Side-chain preferences of a minibinder against a death-on-curing family protein

The target is a protein of the death-on-curing family, or possibly a single domain of one. Its binding site is a largely helical surface, with hydrophobic side chains bordered by charged and polar residues and by several loops.

Target sequence: MQSTKYLTEKQVIAINVKAIQDFSPKEQVGVKVPEVLNATIEGVKQSFGGVELYETIERKAAFIYRNIAQKHAFHNANKRTAFTSMVIFLKLNSINFECTQDEAVQFTLRVVNDKNLTLEGIETWIKRHCK

Starting sequence of the 86-residue minibinder: NDDDDPADSEASKYRNGLLGFIKNFASFLPYFDPDVEITEQEYADKIKELAKKSKSDALFLIAIYAIRSGGKLSERIAEIKKEILQ

Modelled complex:
Amino acid sequence: MQSTKYLTEKQVIAINVKAIQDFSPKEQVGVKVPEVLNATIEGVKQSFGGVELYETIERKAAFIYRNIAQKHAFHNANKRTAFTSMVIFLKLNSINFECTQDEAVQFTLRVVNDKNLTLEGIETWIKRHCK
Amino acid sequence: NDDDDPADSEASKYRNGLLGFIKNFASFLPYFDPDVEITEQEYADKIKELAKKSKSDALFLIAIYAIRSGGKLSERIAEIKKEILQ
């Protein structure tokens, strides 16, 4: 019985298109590295020997967030798409996420720029902001 | 691409709009949830309602409809899309 609700590649693409249309409509829309998007959407579901690789909803959210933001899955709006996808994924799974606008921006910049930030570090930050 | 450079003017635009953008997605959450049944009539009504205030929101919901319908728009939804794009 499957309990986790996942985003599809097409849903994440729709988020990217809307982010561009709403906030930076002159930027090029669309997928830059299809392999990154596919690996994100399929990889988050991965299990080995019946054990999920990303065992909590928050770790799954962290994986989605980091992969999109860091690996430039899209031509533009990778940060906006990554953060939004993470929050929507959490909400689909009944987890409310709250932070300030400054916290969202600053942490997303860390995800992209701080090579010492681990997936576990991202998961911890997400959990700190979940209710 | 300026989206990935934290020092440019696009970072300021990103900061000013992000949480507002996410709040807008709260109204779309049922349409992302595969366990929520939504009829074509409900989609059409909501798309028309959104189009009165935001073409972007209406077009987004049309895209979500297409995703759930195997990539195709019904004749009714396709007609609504054409009207929005005029």

The binder lays its first helix along the site, supported by the flanking loops and by its third helix. Each design below is made from the best one so far, the incumbent, and compared with it. All structures are computed models, and all binding outcomes are predictions drawn from them, not measurements.

With L18I and D57T, predicted affinity roughly matches that of the starting design, which remains the incumbent. In helix 1, I18 keeps the leucine's contacts with target R80 and F83, reaches F23 and forms a backbone hydrogen bond with Q101. In helix 3, T57 replaces a salt bridge to target K18 with a hydrogen bond and removes a negative charge near target D22, effects that may offset each other.

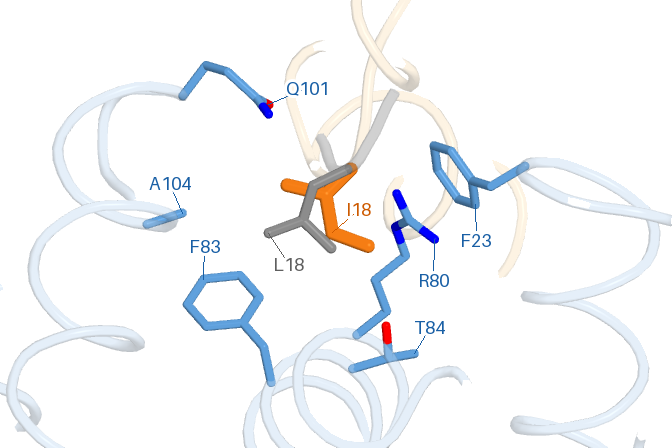
L18I beside target F23, R80, F83 and Q101, with the old side chain in gray, the new one in orange and target residues in blue. Throughout, dashed lines are the polar contacts of just the one model drawn; the text counts only contacts that most of the models share.

E10I and I84V are expected to leave binding about as it is, and are not kept. Binder position 10 lies in a loop and position 84 in helix 4, and neither makes lasting contact with the target before or after mutation.

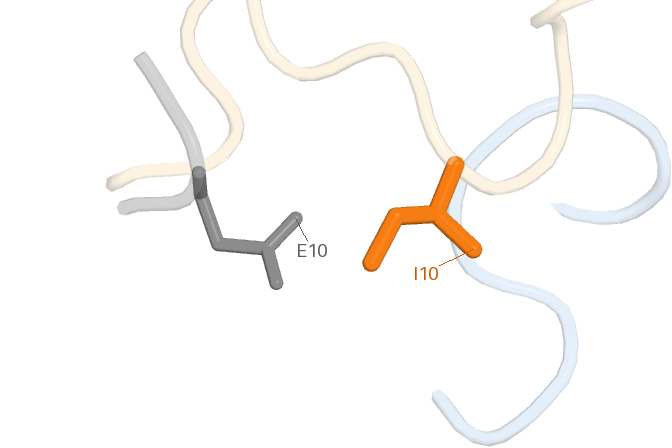
E10I, with the old binder overlaid on the new pose and no target residue near enough to draw.

I22A likely makes a tighter binder, and it becomes the incumbent. In helix 1, the isoleucine lies against target F83, T84 and V87, whereas alanine touches only T84 and V87. The binder shifts, and its L18 gains contact with target A104. A plausible reading is that a bulky side chain props the helix away from the surface, while a methyl group lets it settle.

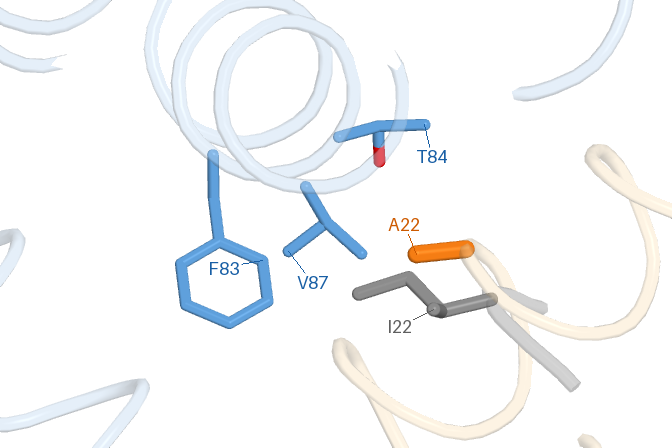
I22A with target F83, T84 and V87.

Once L19F is introduced, the binder is predicted to hold the target much as before, so leucine stays. Both side chains reach from helix 1 to target F83, E98 and C99. Phenylalanine exchanges target V87 for F97 and adds a backbone hydrogen bond with Q101, suggesting room for a ring but little reward for it.

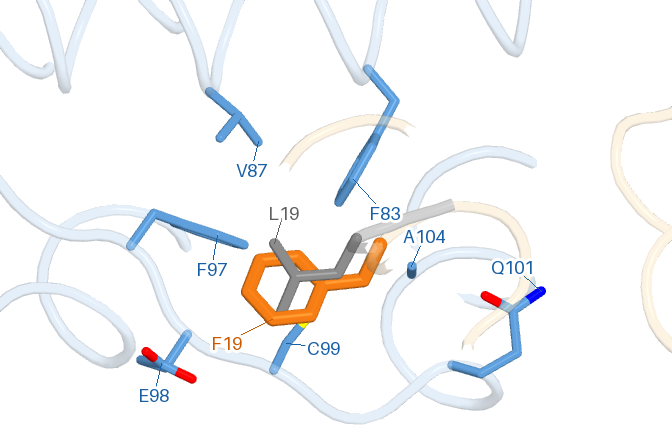
L19F among target F83, V87, F97, E98, C99 and Q101.

S56Q makes for an essentially unchanged binder in the prediction and is set aside. This helix 3 residue keeps its packing and backbone hydrogen bond with target Q21 but loses the serine's hydrogen bond to target D22, which therefore seems dispensable.

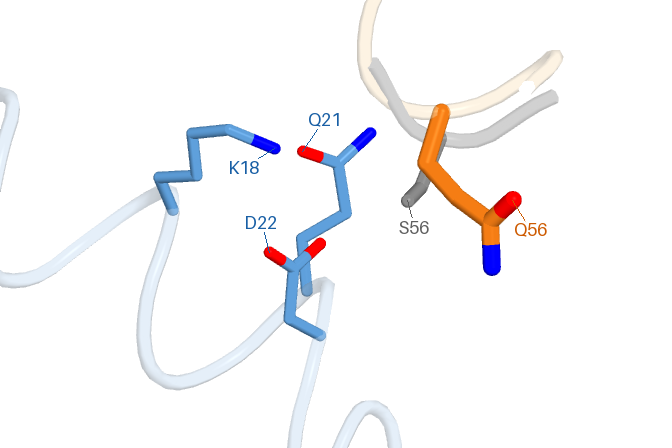
S56Q near target K18, Q21 and D22.

If the binder undergoes S56R and D57W, its complex is predicted to form less readily, and the incumbent stands. R56 only grazes target K18, Q21 and D22, without the serine's hydrogen bonds, and W57 rests against target K18 where aspartate forms a salt bridge. The lost polar pairing may be the cost, though the two mutations cannot be separated.

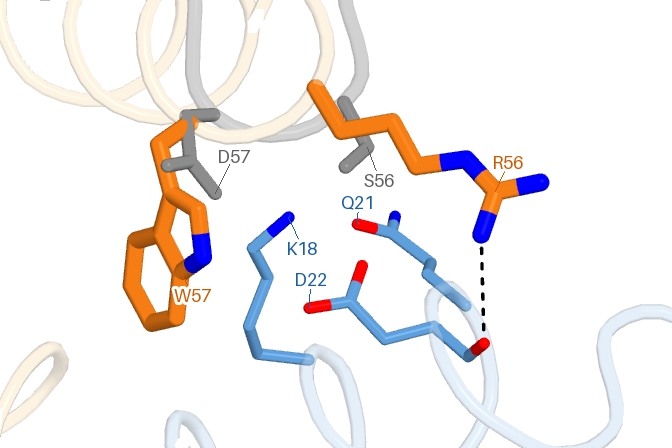
S56R and D57W with target K18, Q21 and D22.

With F21V and F25W in helix 1, computed affinity falls below the incumbent's, and the pair is dropped. Binder F21 spans target K18, A19, D22, F23 and T84, of which valine reaches only T84. At binder position 25, tryptophan keeps target I88 and gains T84 but leaves A14, I15 and K18. The pose shifts, and the larger ring apparently fails to replace the packing lost one helical turn away.

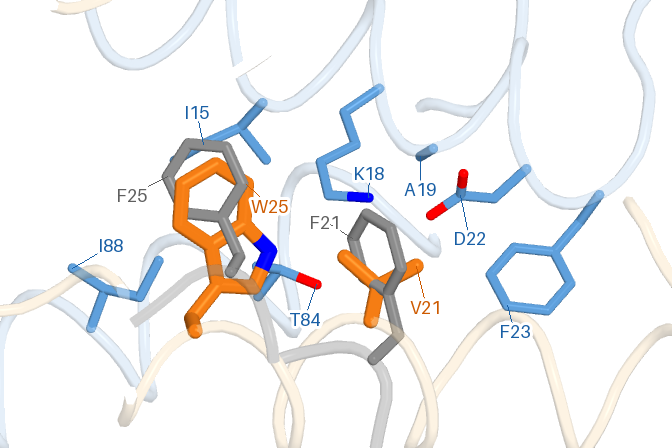
F21V and F25W among target I15, K18, A19, D22, F23, T84 and I88.

F21R and F25Y are expected to weaken binding and are not retained. In a shifted pose, R21 keeps contact only with target D22 and F23. Y25 leaves target I88 and hydrogen-bonds to target D22 and the backbone of K18 and A19. Polar groups must shed water to enter an interface, so these bonds may not repay both that cost and the loss of the ring at position 21.

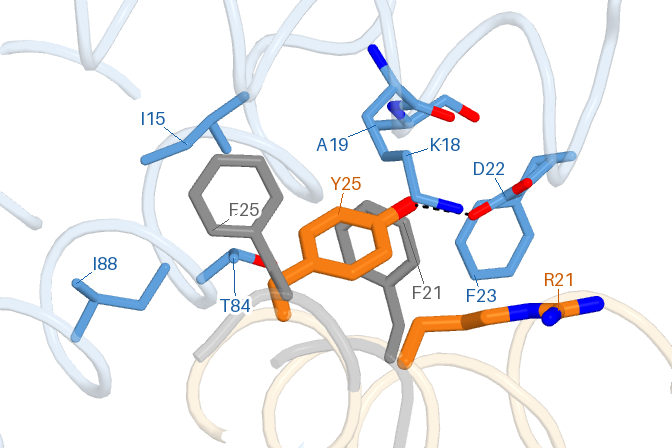
F21R and F25Y beside target I15, K18, A19, D22, F23 and T84.

N16Q and F25D likely make a looser binder, leaving the incumbent in place. Binder loop residue 16 is at the margin of the interface in either form. D25 gives up the phenylalanine's packing against target A14, I15, K18 and I88 and merely brushes K91 as the binder moves. Replacing a hydrophobic contact with a carboxylate is the more probable cause, although it is not tested alone.

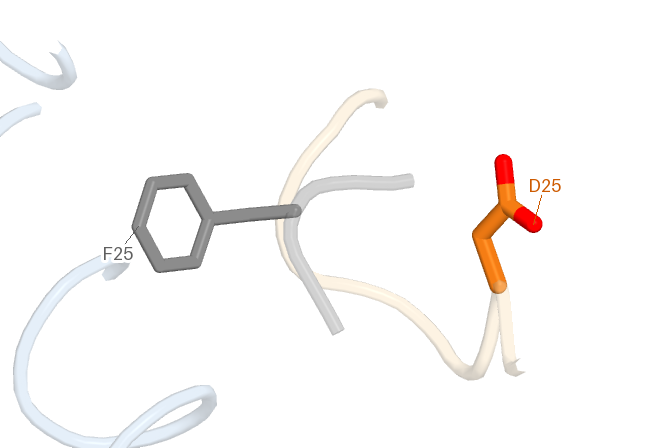
F25D, with the old binder overlaid on the new pose and no target residue within drawing range.

Once L29V is introduced, the binder is predicted to grip the target more tightly, and this design becomes the incumbent. The helix 1 leucine touches target I88 and L92, while valine touches K91 and L92. The pose shifts, bringing binder L19 against target T100 and Q101 and binder A22 against target F83. The shorter side chain may help by reseating the helix as a whole.

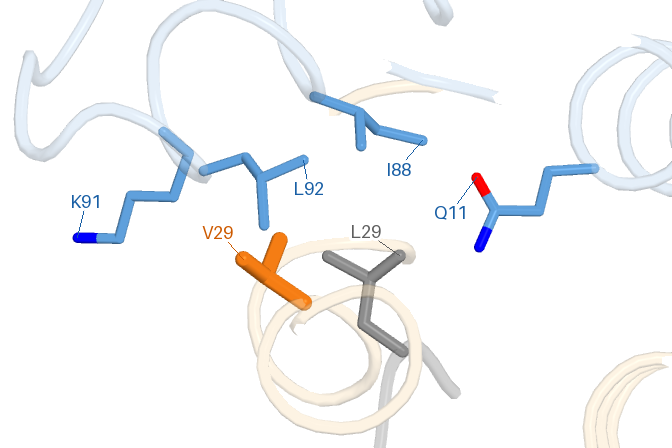
L29V with target Q11, I88, K91 and L92.

D57P makes for a worse binder in the model, so aspartate stays. Proline scarcely reaches target K18 and cannot form the salt bridge, and it may also strain helix 3. Since threonine is tolerated in an earlier pair and tryptophan appears in a weaker one, some polar interaction with this lysine seems to matter more than the charge itself.

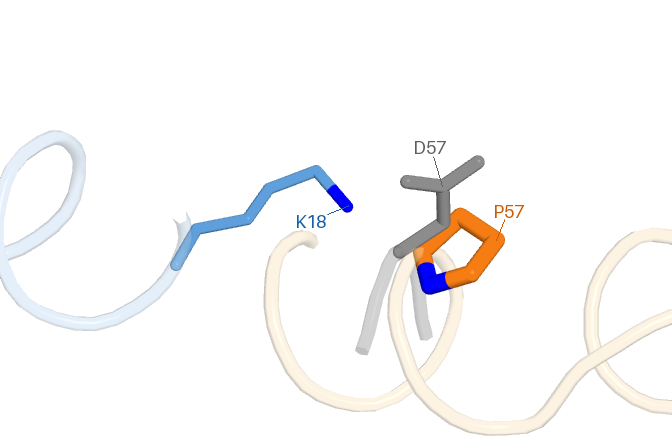
D57P next to target K18.

If the binder undergoes A22I, restoring the starting residue, its complex is predicted to form far less readily, and alanine is kept. Isoleucine contacts target F83 and V87 but loses T84. Nearby, binder L18 loses target V105, and binder L19 loses target F83 and C99. This supports the inference that bulk at position 22 pushes its neighbors off the surface.

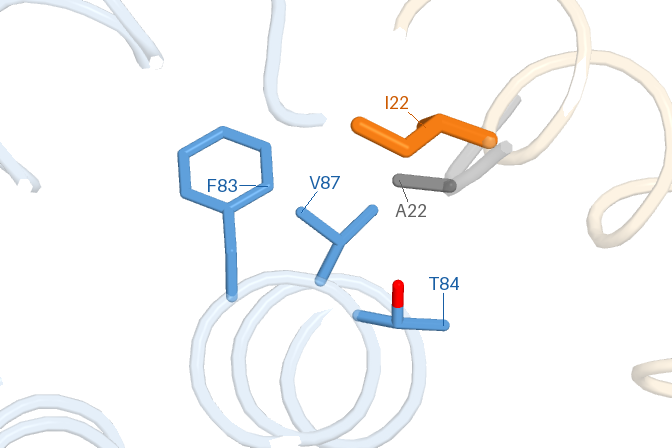
A22I against target F83, T84 and V87.

With L19Y and A22L, predicted affinity drops far below the incumbent's, and neither is carried forward. Binder L19 touches target F83, C99, T100 and Q101, but tyrosine retains only Q101, without the backbone hydrogen bond. L22 loses target T84, as isoleucine does, and binder L18 parts from target A104 and V105. Crowding at position 22 would explain this, though tyrosine may contribute.

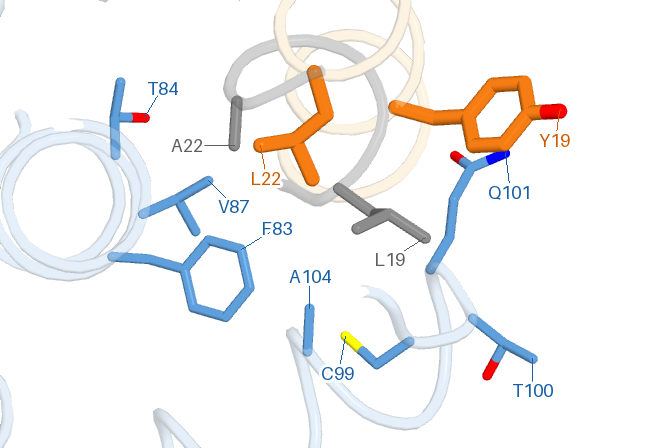
L19Y and A22L among target F83, T84, V87, C99, T100 and Q101.

F21W and F25V are expected to improve binding, and both pass into the new incumbent. W21 keeps the phenylalanine's contacts with target K18, A19, F23, R80 and T84, extends to I15 and hydrogen-bonds to D22, presumably through its indole NH. V25 gives up target I15 but still meets K18, T84 and I88. The reverse arrangement, V21 with W25, is predicted to weaken an earlier incumbent, so the site seems to suit a large ring at 21 with a compact neighbor at 25. The gain can be assigned only to the pair.

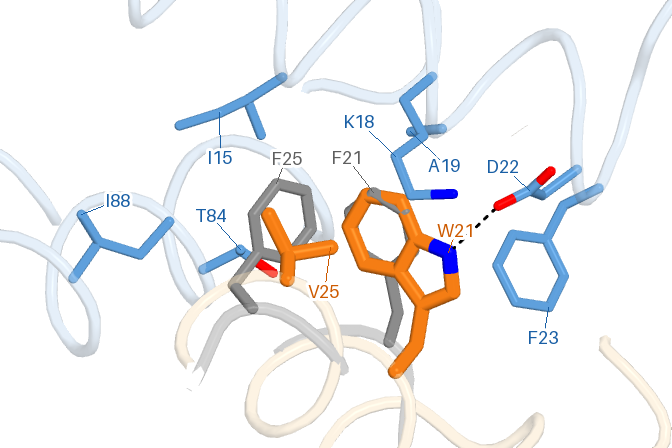
F21W and F25V among target I15, K18, A19, D22, F23, T84 and I88.

D3L likely makes the binder neither tighter nor looser and is not adopted. In the binder's N-terminal loop, aspartate hydrogen-bonds to target N78, whereas leucine lies against target K79, V105 and T108. Polar contacts appear to be traded for packing of similar worth.

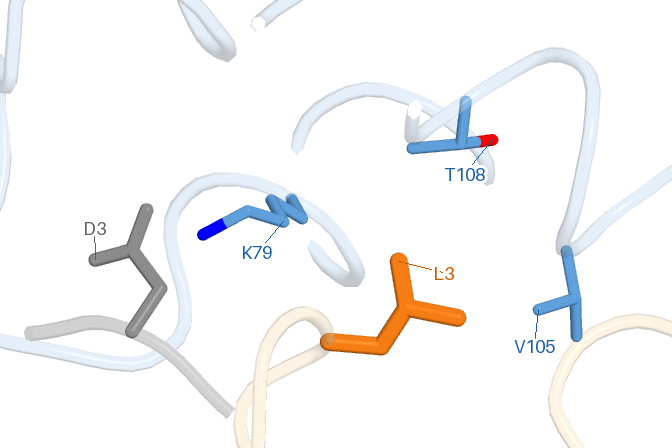
D3L near target K79, V105 and T108, with the old binder overlaid on the new pose.

Once D4E and G17A are introduced, modeled binding remains about the same, and the incumbent holds. Both precede helix 1. E4 escapes the like charge of target E27 but loses contact with A77 and a backbone hydrogen bond with K79, only skimming N76. Binder residue 17 stays at the fringe of target R80 and Q101. A new salt bridge from binder D5 to target R80 may offset the losses.

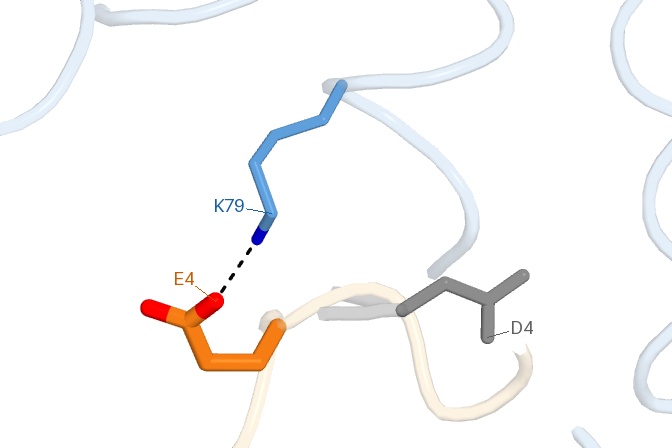
D4E near target K79, with the old binder overlaid on the new pose.

S9V and A26E make for a binder of similar predicted strength and are left out. Binder loop position 9 has no persistent target contact in either form. In helix 1, E26 rests on target V87 and K91, which alanine hardly reaches, but this added contact brings no evident benefit.

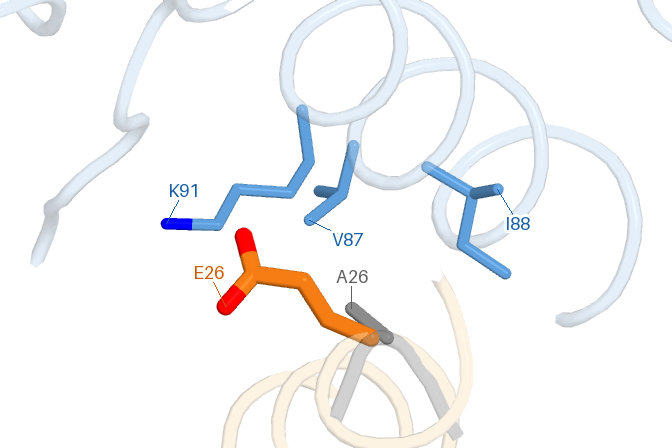
A26E with target V87, I88 and K91.

If the binder undergoes G20N, its complex is expected to form about as readily, so glycine remains. Either residue at this helix 1 position makes only glancing contact with target Q101.

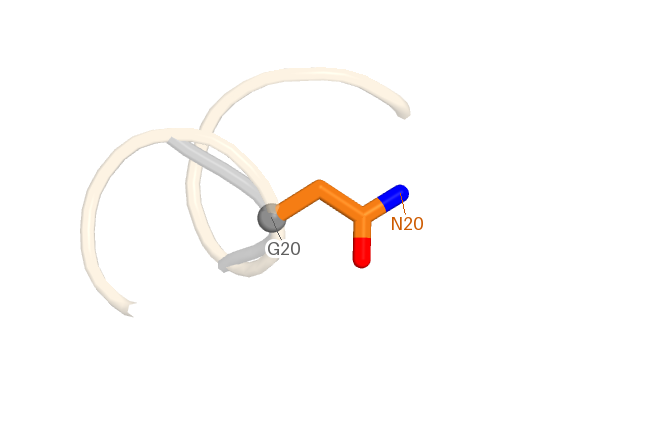
G20N, with no target residue close enough to be shown.

With K23R, computed affinity is about level with the incumbent's, and lysine is retained. This helix 1 lysine forms a salt bridge with target E98, whereas arginine only brushes C99. The exposed bridge may be worth little, or new contacts from binder Y14 to target K79, Q101 and V105 may compensate.

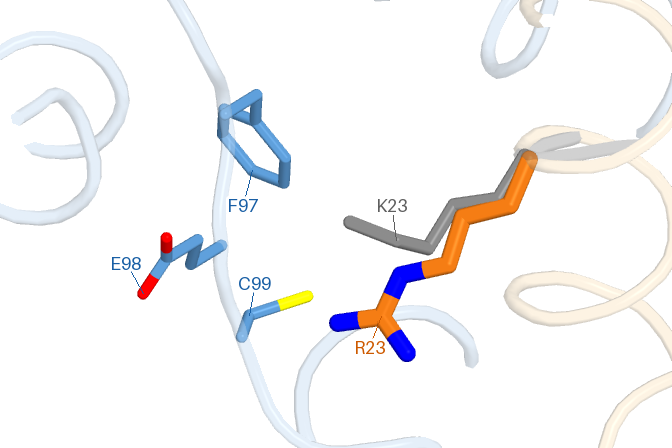
K23R beside target F97, E98 and C99.

The best design overall carries F21W, I22A, F25V and L29V, all in helix 1. It is predicted to bind far better than the starting design, and its interface is modeled with confidence.

Final sequence: NDDDDPADSEASKYRNGLLGWAKNVASFVPYFDPDVEITEQEYADKIKELAKKSKSDALFLIAIYAIRSGGKLSERIAEIKKEILQ

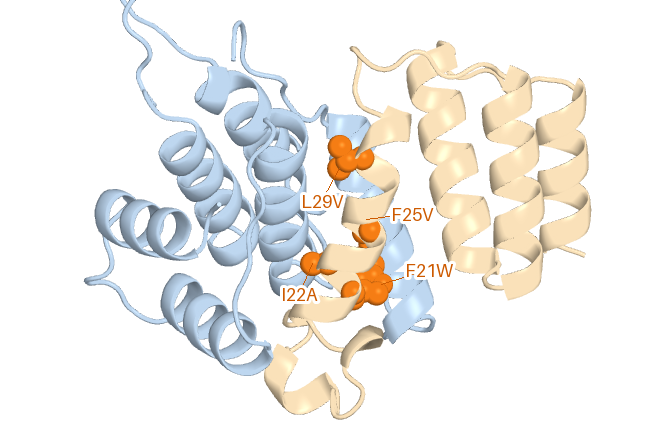
The final complex, with the target in pale blue, the binder in pale orange and side chains that differ from the start as orange spheres.

Against this target, the predictions favor a hydrophobic helix face with large and small side chains in the appropriate places. Binder position 21 suits a large aromatic residue, at best a tryptophan that covers target I15, K18, A19 and F23 and bonds to D22, paired with valine at 25 against target T84 and I88. Position 22 calls for a residue as small as alanine opposite target F83 and T84, and position 29 does better with valine than leucine near target K91 and L92. Leucines at 18 and 19 suffice for the patch around target F83 and Q101. At the rim, the models favor a small polar or acidic residue at binder position 57 to engage target K18. Binder F32, F60 and I67 add packing, and binder D33 and D35 pair with target K5, though none of these is varied.

The predictions weigh most heavily against bulk at position 22. They also disfavor proline at 57, large residues at 56 and 57 together, and the combinations that remove the ring from 21 or put a charge at 25. The mutations tried at the periphery, in the N-terminal loop and at positions 20, 23 and 26, offer no predicted gain, even where they add contacts.